Client: The target is sulfopyruvate decarboxylase subunit alpha from Euryarchaeota: MKVDSSEAVYAGMKDAGIDFAVSVPCVNLRTVLEMVDADPAIMHVPVTREEEGFGVAAGAHMAGKTTAILMQNSGLGNSVNVLASLYSLYHIPITMIVSHRGTEGEFMEAQVPMGRATGDILRILEIPFRTPRSPAEARESIGELTDISLRTSKAVAVLLDVSYW

The starting nanobody, numbered sequentially along its chain, is: EVQLLESGGGEVQPGGSLRLSCAASGFMFSASLMSWYRQAPGKQREWVSMIATGGYNDYAESVKGRFTISRDNAKNTLYLQMSSLRAEDTAVYYCARFHRYRGGDRGLRKMYWGQGTLVTVKP

The predicted pose of the binder on its target:
């Protein structure tokens, strides 16, 4: 089950033509990141801060890459300014693949406040997003969101909550 | 073969309304991202609106609040409801399909266009 969930995310990235990925490690994304690392068609740049990753991905976009960032939803809170002042201002597309902690079934109490806030932050920033509930939906959502991102020049997000994995 | 056929264009007074239709065939319409574009005389073709399979709609700023995109998957038809029309909305309106092919290490993307339908808003 967990492998199928991660395989679907990776397959969605391939279907979307994502060839540049930045990441901040987290538990739920580990298997996806292993698949990305093994793929010579995707340049993978692990970073220490999500804000840094958005900067790196913006440069990659200018170089003609189709970019993704893989991160936990807590990193969205640390990236509001770069999403507003760089991405929205200069119309930079990116596909955000977000492990959405703090949803139903969450063990860690400290994750709950940001878990509740995640969707509202995306709405305020006018970032289109999906919350797929199955591997097939995740694969399809990543492809469609990337198409939306490239057509509108907006950041987009797929939110993979606690129950997805 | 992909075919997109627009209809519903015509002449209208300022403030009036028109509904454009696009009959689609030759592809899985229900799984496709669909768009409307327009081209005014002497200008470049510009994006008007898009509708995704997941329910997202988006609009160019110049038409927000006046135009509504919709689709009927059972009829393979894309719609654009235009209201509060202005002289600057005069253009040929095109139905468009944005399609991503799977291939190699990167996806291939292609736009398919209809022949267009003329909308004239009298000055």
């Amino acid at each position: 089950m967990k492998v199928d969930s991660s395989e679907a995310v990776y397959a969605g990235m391939k279907d979307a033509g994502i060839d540049f990925a930045v990441s901040v490690p987290c538990v739920n994304l580990r298997t996806v990141l292993e698949m990305v690392d093994a793929d010579p068609a995707i340049m993978h740049v692990p970073v220490t801060r999500e804000e840094e990753g958005f900067g790196v991905a913006a440069g990659a976009h200018m170089a003609g890459k189709t970019t993704a960032i893989l991160m936990q939803n807590s990193g969205l809170g640390n990236s509001v300014n770069v999403l507003a002042s760089l991405y929205s201002l200069y119309h930079i597309p990116i596909t955000m693949i977000v492990s959405h902690r703090g949803t139903e079934g969450e063990f860690m109490e400290a994750q709950v406040p940001m878990g509740r806030a995640t969707g509202d932050i995306l709405r305020i920033l006018e970032i289109p997003f999906r919350t797929p509930r199955s591997p097939a939906e995740a694969r399809e959502s990543i492809g469609e969101l990337t198409d939306i991102s490239l057509r509108t020049s907006k950041a987009v997000a797929v939110l993979l909550d606690v129950s997805y994995w | 073969e992909v075919q997109l056929l627009e209809s519903g264009g015509g002449e209208v007074q300022p403030g009036g309304s028109l509904r454009l239709s696009c009959a689609a065939s030759g592809f899985m319409f229900s799984a496709s991202l669909m768009s409307w574009y327009r081209q005014a005389p002497g200008k470049q073709r510009e994006w008007v609106s898009m509708i995704a399979t997941g329910g997202y709609n988006d609009y160019a700023e110049s038409v927000k609040g006046r135009f509504t995109i919709s689709r009927d998957n059972a009829k393979n038809t894309l719609y654009l409801q235009m209201s509060s029309l202005r002289a600057e909305d005069t253009a040929v309106y095109y139905c468009a399909r944005f399609h991503r092919y799977r291939g190699g290490d990167r996806g291939l993307r292609k736009m398919y266009w209809g022949q267009g339908t003329l909308v004239t808003v009298k000055p």

Consultant: However plausible they look, all the structures and binding effects here are computed, not measured.

Client: True or false: the R100D variant would outperform the starting nanobody.

Consultant: False, it is predicted to underperform. In the binder's CDR3, R100 forms a salt bridge with target D147 and hydrogen bonds to the target backbone at D15 and G143. With aspartate, no reliable binding pose emerges, probably because a short, negative side chain now faces an acidic patch. The start remains the baseline.

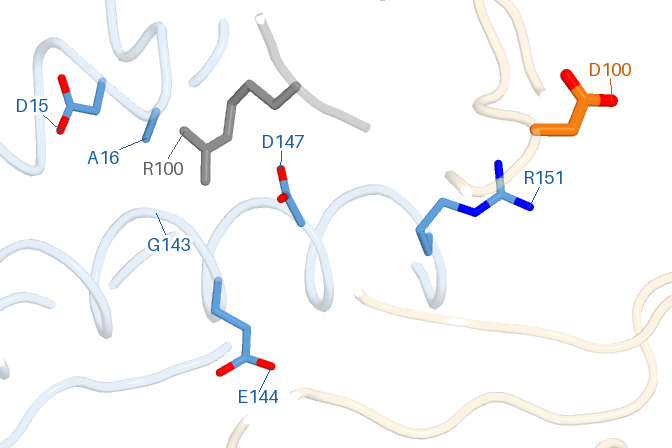
R100D overlaid on the baseline pose, with the old side chain gray, the new one orange, and target residues including D15, G143 and D147 blue. Each close-up shows one of several predicted models, with close polar atoms joined by dashes; the text counts only contacts that most of the models share.

Client: Any binding penalty from F98H?

Consultant: Yes, a predicted penalty. F98 in CDR3 rests against target D147 and R151, and the histidine variant cannot be placed with confidence. A more polar ring may suit that packing poorly.

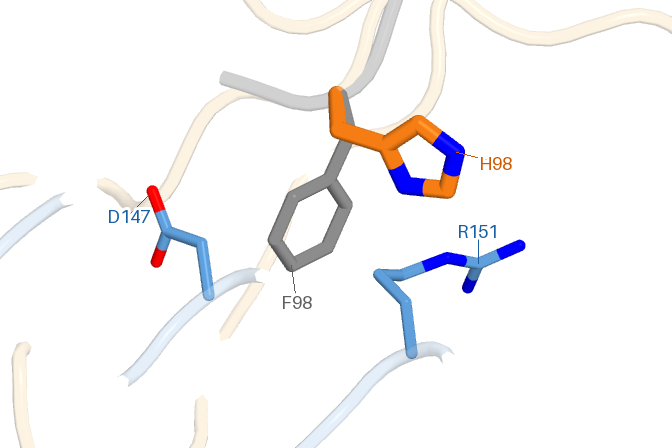
F98H overlaid on the baseline pose, beside target D147 and R151.

Client: Is it true that A52R+F98Y+R100S would leave binding unaffected?

Consultant: No, predicted binding drops. A52 in CDR2 sits against target E144 and I148, while binder F98 and R100 both touch target D147. The variant has no convincing pose. Crowding at 52 or losing the charge at 100 could be responsible, but this round cannot separate the edits.

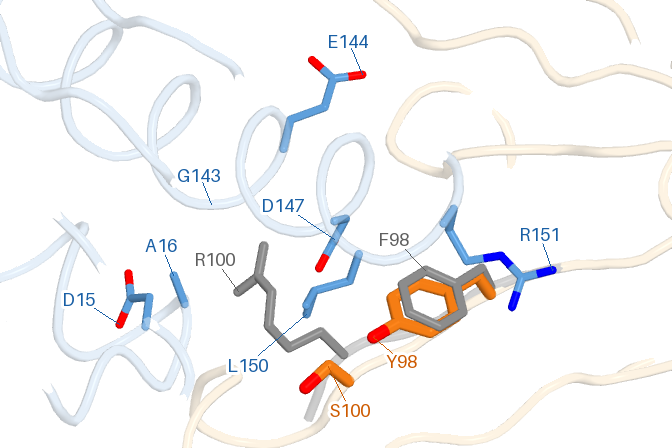
F98Y+R100S overlaid on the baseline pose, near target D15, D147 and R151.

Client: Is the M111E variant predicted to be the better binder?

Consultant: No, it is predicted to be worse. M111 in CDR3 lies against target R151. Glutamate might seem a natural partner for arginine, yet the complex becomes uncertain. Nonpolar packing may matter more here than an opposite charge.

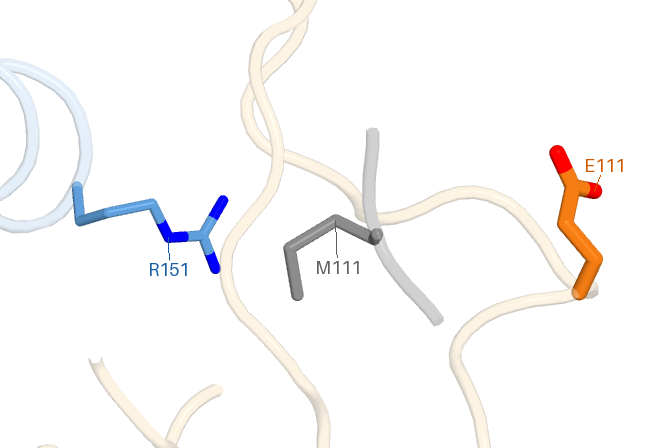
M111E overlaid on the baseline pose, beside target R151.

Client: Does G107V reduce the binder's affinity?

Consultant: No, it raises predicted affinity greatly. G107 in CDR3 only grazes target G17, whereas valine packs against both A16 and G17, plausibly filling space and stiffening the loop. Elsewhere, binder M50 reaches target T152. Binder R102 trades its salt bridge with target D15 for a hydrogen bond to the K14 backbone and escapes the like charge of R139, while binder R106 loses its bridge to target D19. G107V joins the baseline.

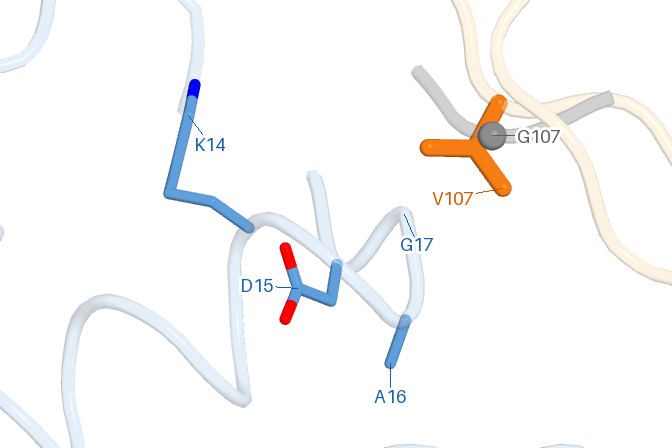
G107V with target K14, D15, A16 and G17.

Client: What happens to binding if we go with R100F?

Consultant: It is predicted to get much weaker. Phenylalanine can replace neither the arginine's salt bridge to target D147 nor its hydrogen bond to the D15 backbone, and no dependable pose appears. Bulk alone seems insufficient.

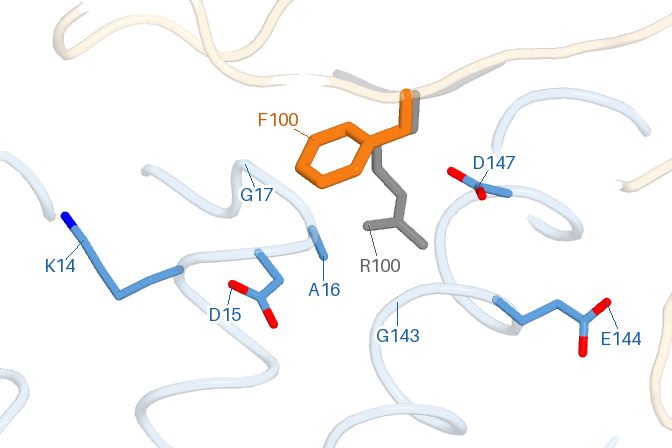
R100F overlaid on the baseline pose, near target D15, G143 and D147.

Client: True or false: R100K would outperform the baseline.

Consultant: False, it is expected to fall far short. Lysine keeps the salt bridge to target D147 but loses the hydrogen bond to the D15 backbone and the packing against A16 and G143. Binder T53 and R102 also give up contacts. The site apparently needs arginine's reach and broad hydrogen-bonding head as well as its charge.

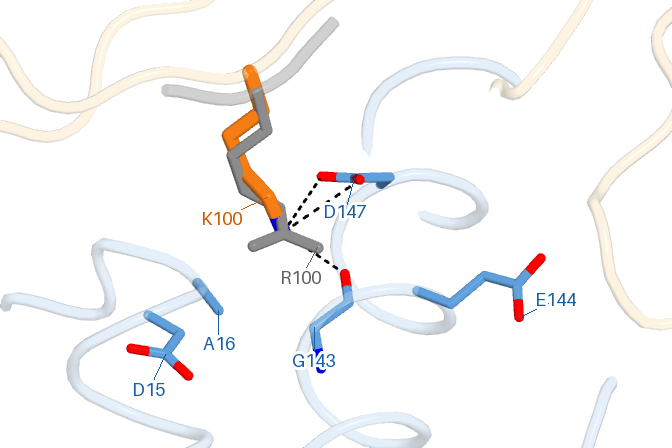
R100K with target D15, A16, G143 and D147.

Client: Any binding penalty from R102Y?

Consultant: Yes, a computed penalty. R102 in CDR3 hydrogen bonds to the backbone of target K14, and tyrosine bonds to D15 instead. Binder M50 and M111 also lose their packing against target T152 and R151, respectively. The new bond seems not to cover those losses.

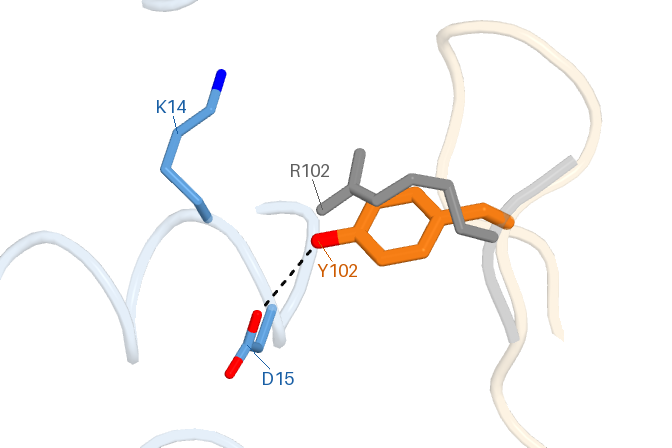
R102Y with target K14 and D15.

Client: Is it true that G54D would leave binding unaffected?

Consultant: No, modelled binding rises. G54 in CDR2 hardly reaches target R130 and E144. Aspartate packs against R130 and forms a salt bridge with it, which likely explains the gain. Binder R102 also recovers its bridge to target D15, though binder M50 leaves target I148. G54D is carried forward.

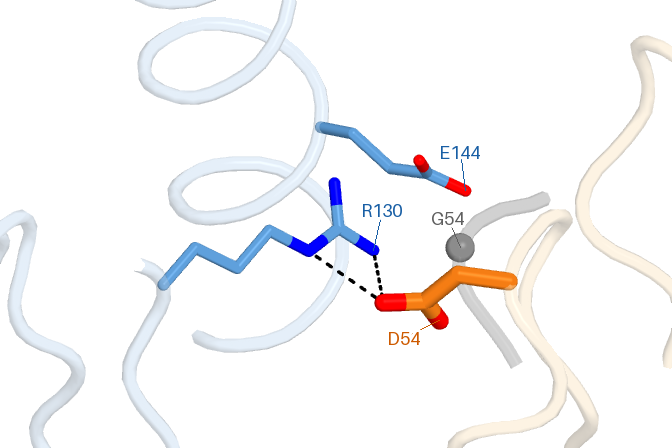
G54D with target R130 and E144.

Client: Is T53H+D58W+R100N predicted to be the better binder?

Consultant: No, it is predicted to be far worse. In CDR2, T53 hydrogen bonds to target E144 and D58 pairs with target K154. Replacing them along with binder R100 disturbs polar anchors across the interface, and no trustworthy pose remains. Each edit's share is unknown.

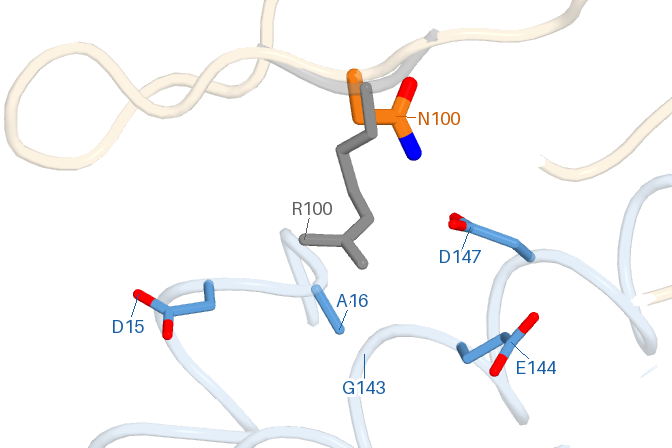
R100N overlaid on the baseline pose, near target D15, G143 and D147.

Client: Does R109Y reduce affinity?

Consultant: Yes, it reduces predicted affinity. At this CDR3 position, tyrosine preserves arginine's hydrogen bond to the target A16 backbone and its packing against L150. What goes is the salt bridge to target D147, suggesting that the charge itself contributes.

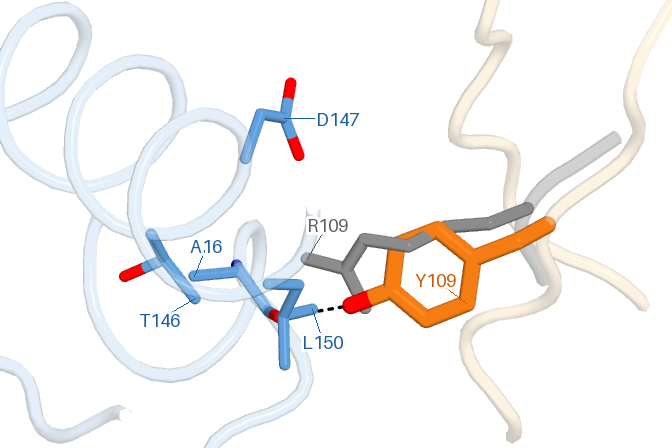
R109Y with target A16, D147 and L150.

Client: What happens to binding with F98L?

Consultant: It is predicted to improve. Leucine stays against target D147 but gives up R151, which the binder's framework W47 now contacts. Binder L33 also leaves R151, and binder R102 loses its bridge to target D15. Taken with the histidine result, this suggests that position 98 prefers a nonpolar side chain and needs no ring. F98L enters the baseline.

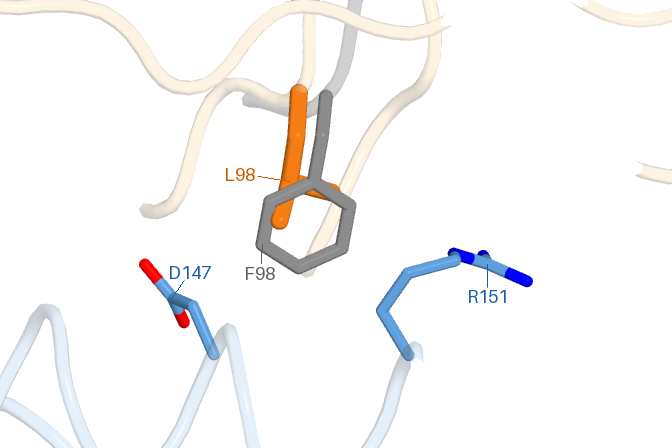
F98L with target D147 and R151.

Client: True or false: N57A would outperform the baseline.

Consultant: False, the two roughly tie in the predictions. Neither side chain at this CDR2 position holds a lasting contact with the target. Binder M50 regains target I148 and binder R100 slips off target A16, with little net effect. The baseline keeps N57.

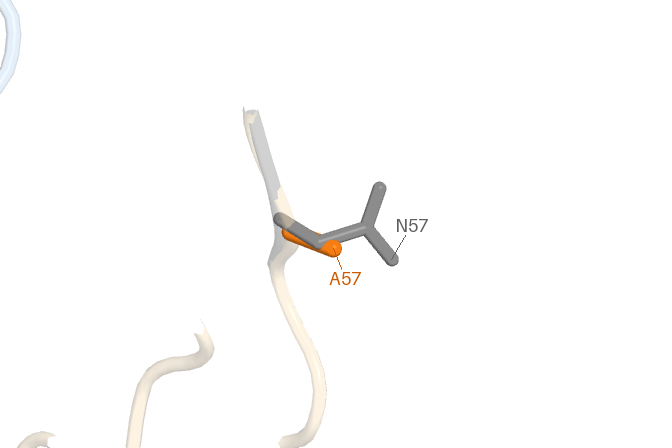
N57A, with no target residue close enough to draw.

Client: Any binding penalty from G103D?

Consultant: None is predicted, and no bonus either. Neither glycine nor aspartate at this CDR3 position steadily engages the target. Binder R102 regains its bridge to target D15, while binder R100 loses its packing against target A16. The baseline is unchanged.

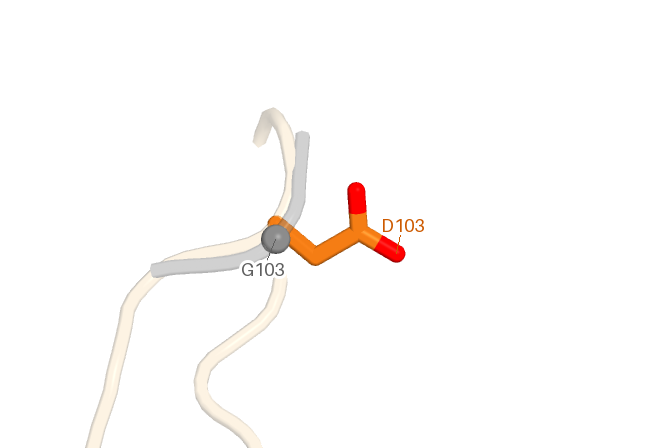
G103D, with no target residue close enough to draw.

Client: Is it true that M50Q would leave binding unaffected?

Consultant: No, computed binding drops sharply. M50 in CDR2 lies against target T152, and glutamine touches I148 instead. Binder A52 and Y56 both lose their packing against I148, and binder L33 leaves target D147. A polar amide probably unsettles this largely nonpolar cluster.

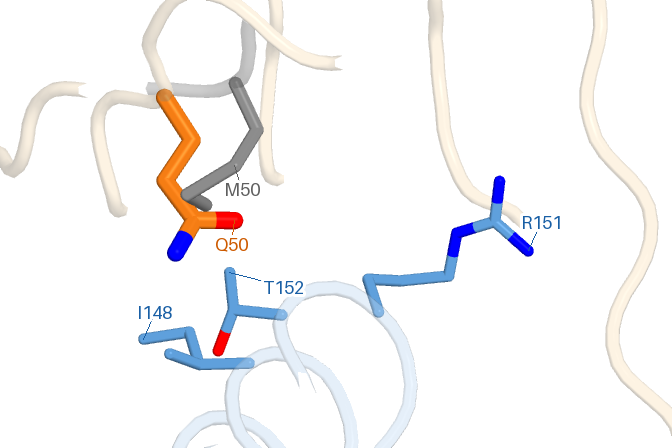
M50Q with target I148, R151 and T152.

Client: Is A31K+G103D+L108I predicted to be the better binder?

Consultant: Yes, it is predicted to be better. A31 in CDR1 has no stable contact, and lysine just brushes target E140, perhaps adding a weak attraction. CDR3 positions 103 and 108 keep no firm hold on the target before or after. Binder R102 now packs against target K14 and D15 and bridges to D15, while binder R100 leaves target A16. G103D alone gives that same bridge without a gain, so the contacts don't clearly explain this result. All three edits enter the baseline together.

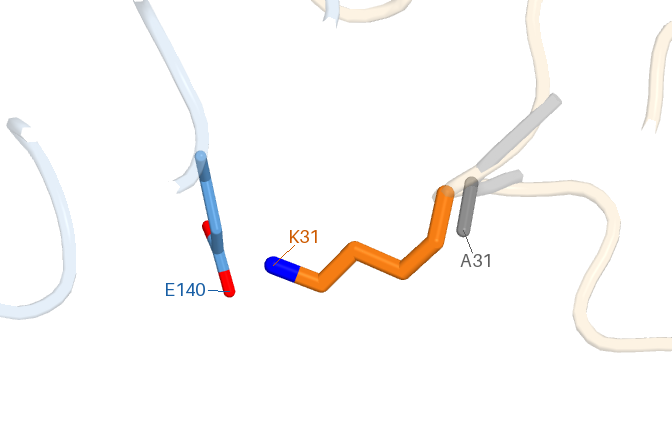
A31K with target E140.

Client: Does L33P+D105G+R109Q reduce affinity?

Consultant: Yes, it greatly reduces predicted affinity. In the baseline, L33 in CDR1 only skims target E144, D147 and I148, while D105 and R109 in CDR3 form salt bridges with target K14 and D147, respectively. The variant settles into no clear pose. Both charges are gone and proline may distort CDR1, but no single edit can be blamed.

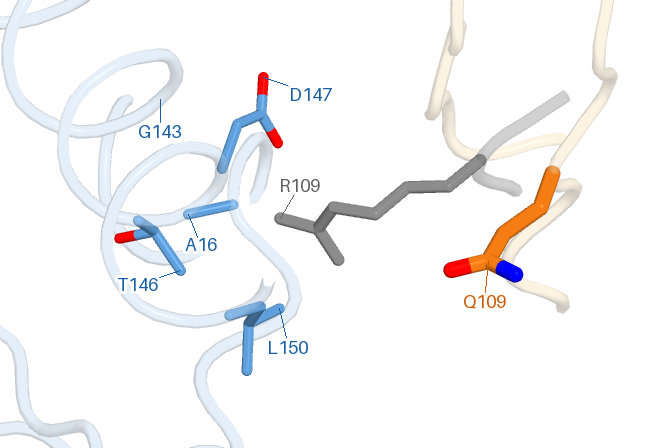
R109Q overlaid on the baseline pose, near target A16, D147 and L150.

Client: What happens to binding if we go with A52R+Y56R+R100L?

Consultant: It is expected to get much weaker. In CDR2, A52 rests against target I148, and Y56 against P128 and I148. Two arginines probably suit that nonpolar patch poorly, and leucine cannot supply binder R100's salt bridge or side-chain hydrogen bonds. The complex cannot be modelled reliably, and the edits' effects cannot be separated.

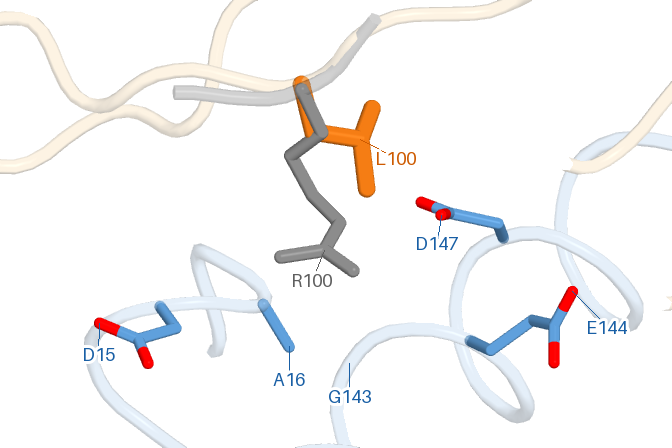
R100L overlaid on the baseline pose, near target D15, G143 and D147.

Client: Which design is best overall?

Consultant: The one carrying A31K+G54D+F98L+G103D+G107V+L108I, which has a confidently modelled interface and is predicted to bind far better than the start: EVQLLESGGGEVQPGGSLRLSCAASGFMFSKSLMSWYRQAPGKQREWVSMIATDGYNDYAESVKGRFTISRDNAKNTLYLQMSSLRAEDTAVYYCARLHRYRDGDRVIRKMYWGQGTLVTVKP

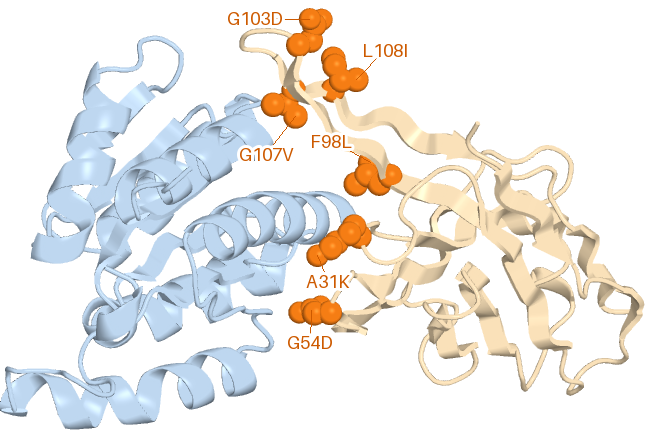
The whole final complex, with the target pale blue, the binder pale orange, and side chains that differ from the start as orange spheres.

Client: What does this target want from a binder?

Consultant: The predictions favor arginines at binder positions 100 and 109, both pairing with target D147 and hydrogen bonding to the nearby backbone. Even lysine falls far short at 100. Arginine also beats tyrosine at 102, beside target K14 and D15. Aspartate is favored at 54, facing target R130. Binder D58 and D105 pair with target K154 and K14, and binder T53 and Y37 hydrogen bond to target E144 and R151, though none of these four is tested alone.

For packing, the predictions favor valine at 107 against target A16 and G17, leucine at 98 against target D147, and methionine at 50, which joins binder A52 and Y56 around target I148. They argue against replacing the anchoring arginines, and against putting polar or charged side chains at the packing positions 50, 98 and 111, even where an opposite charge lies close by.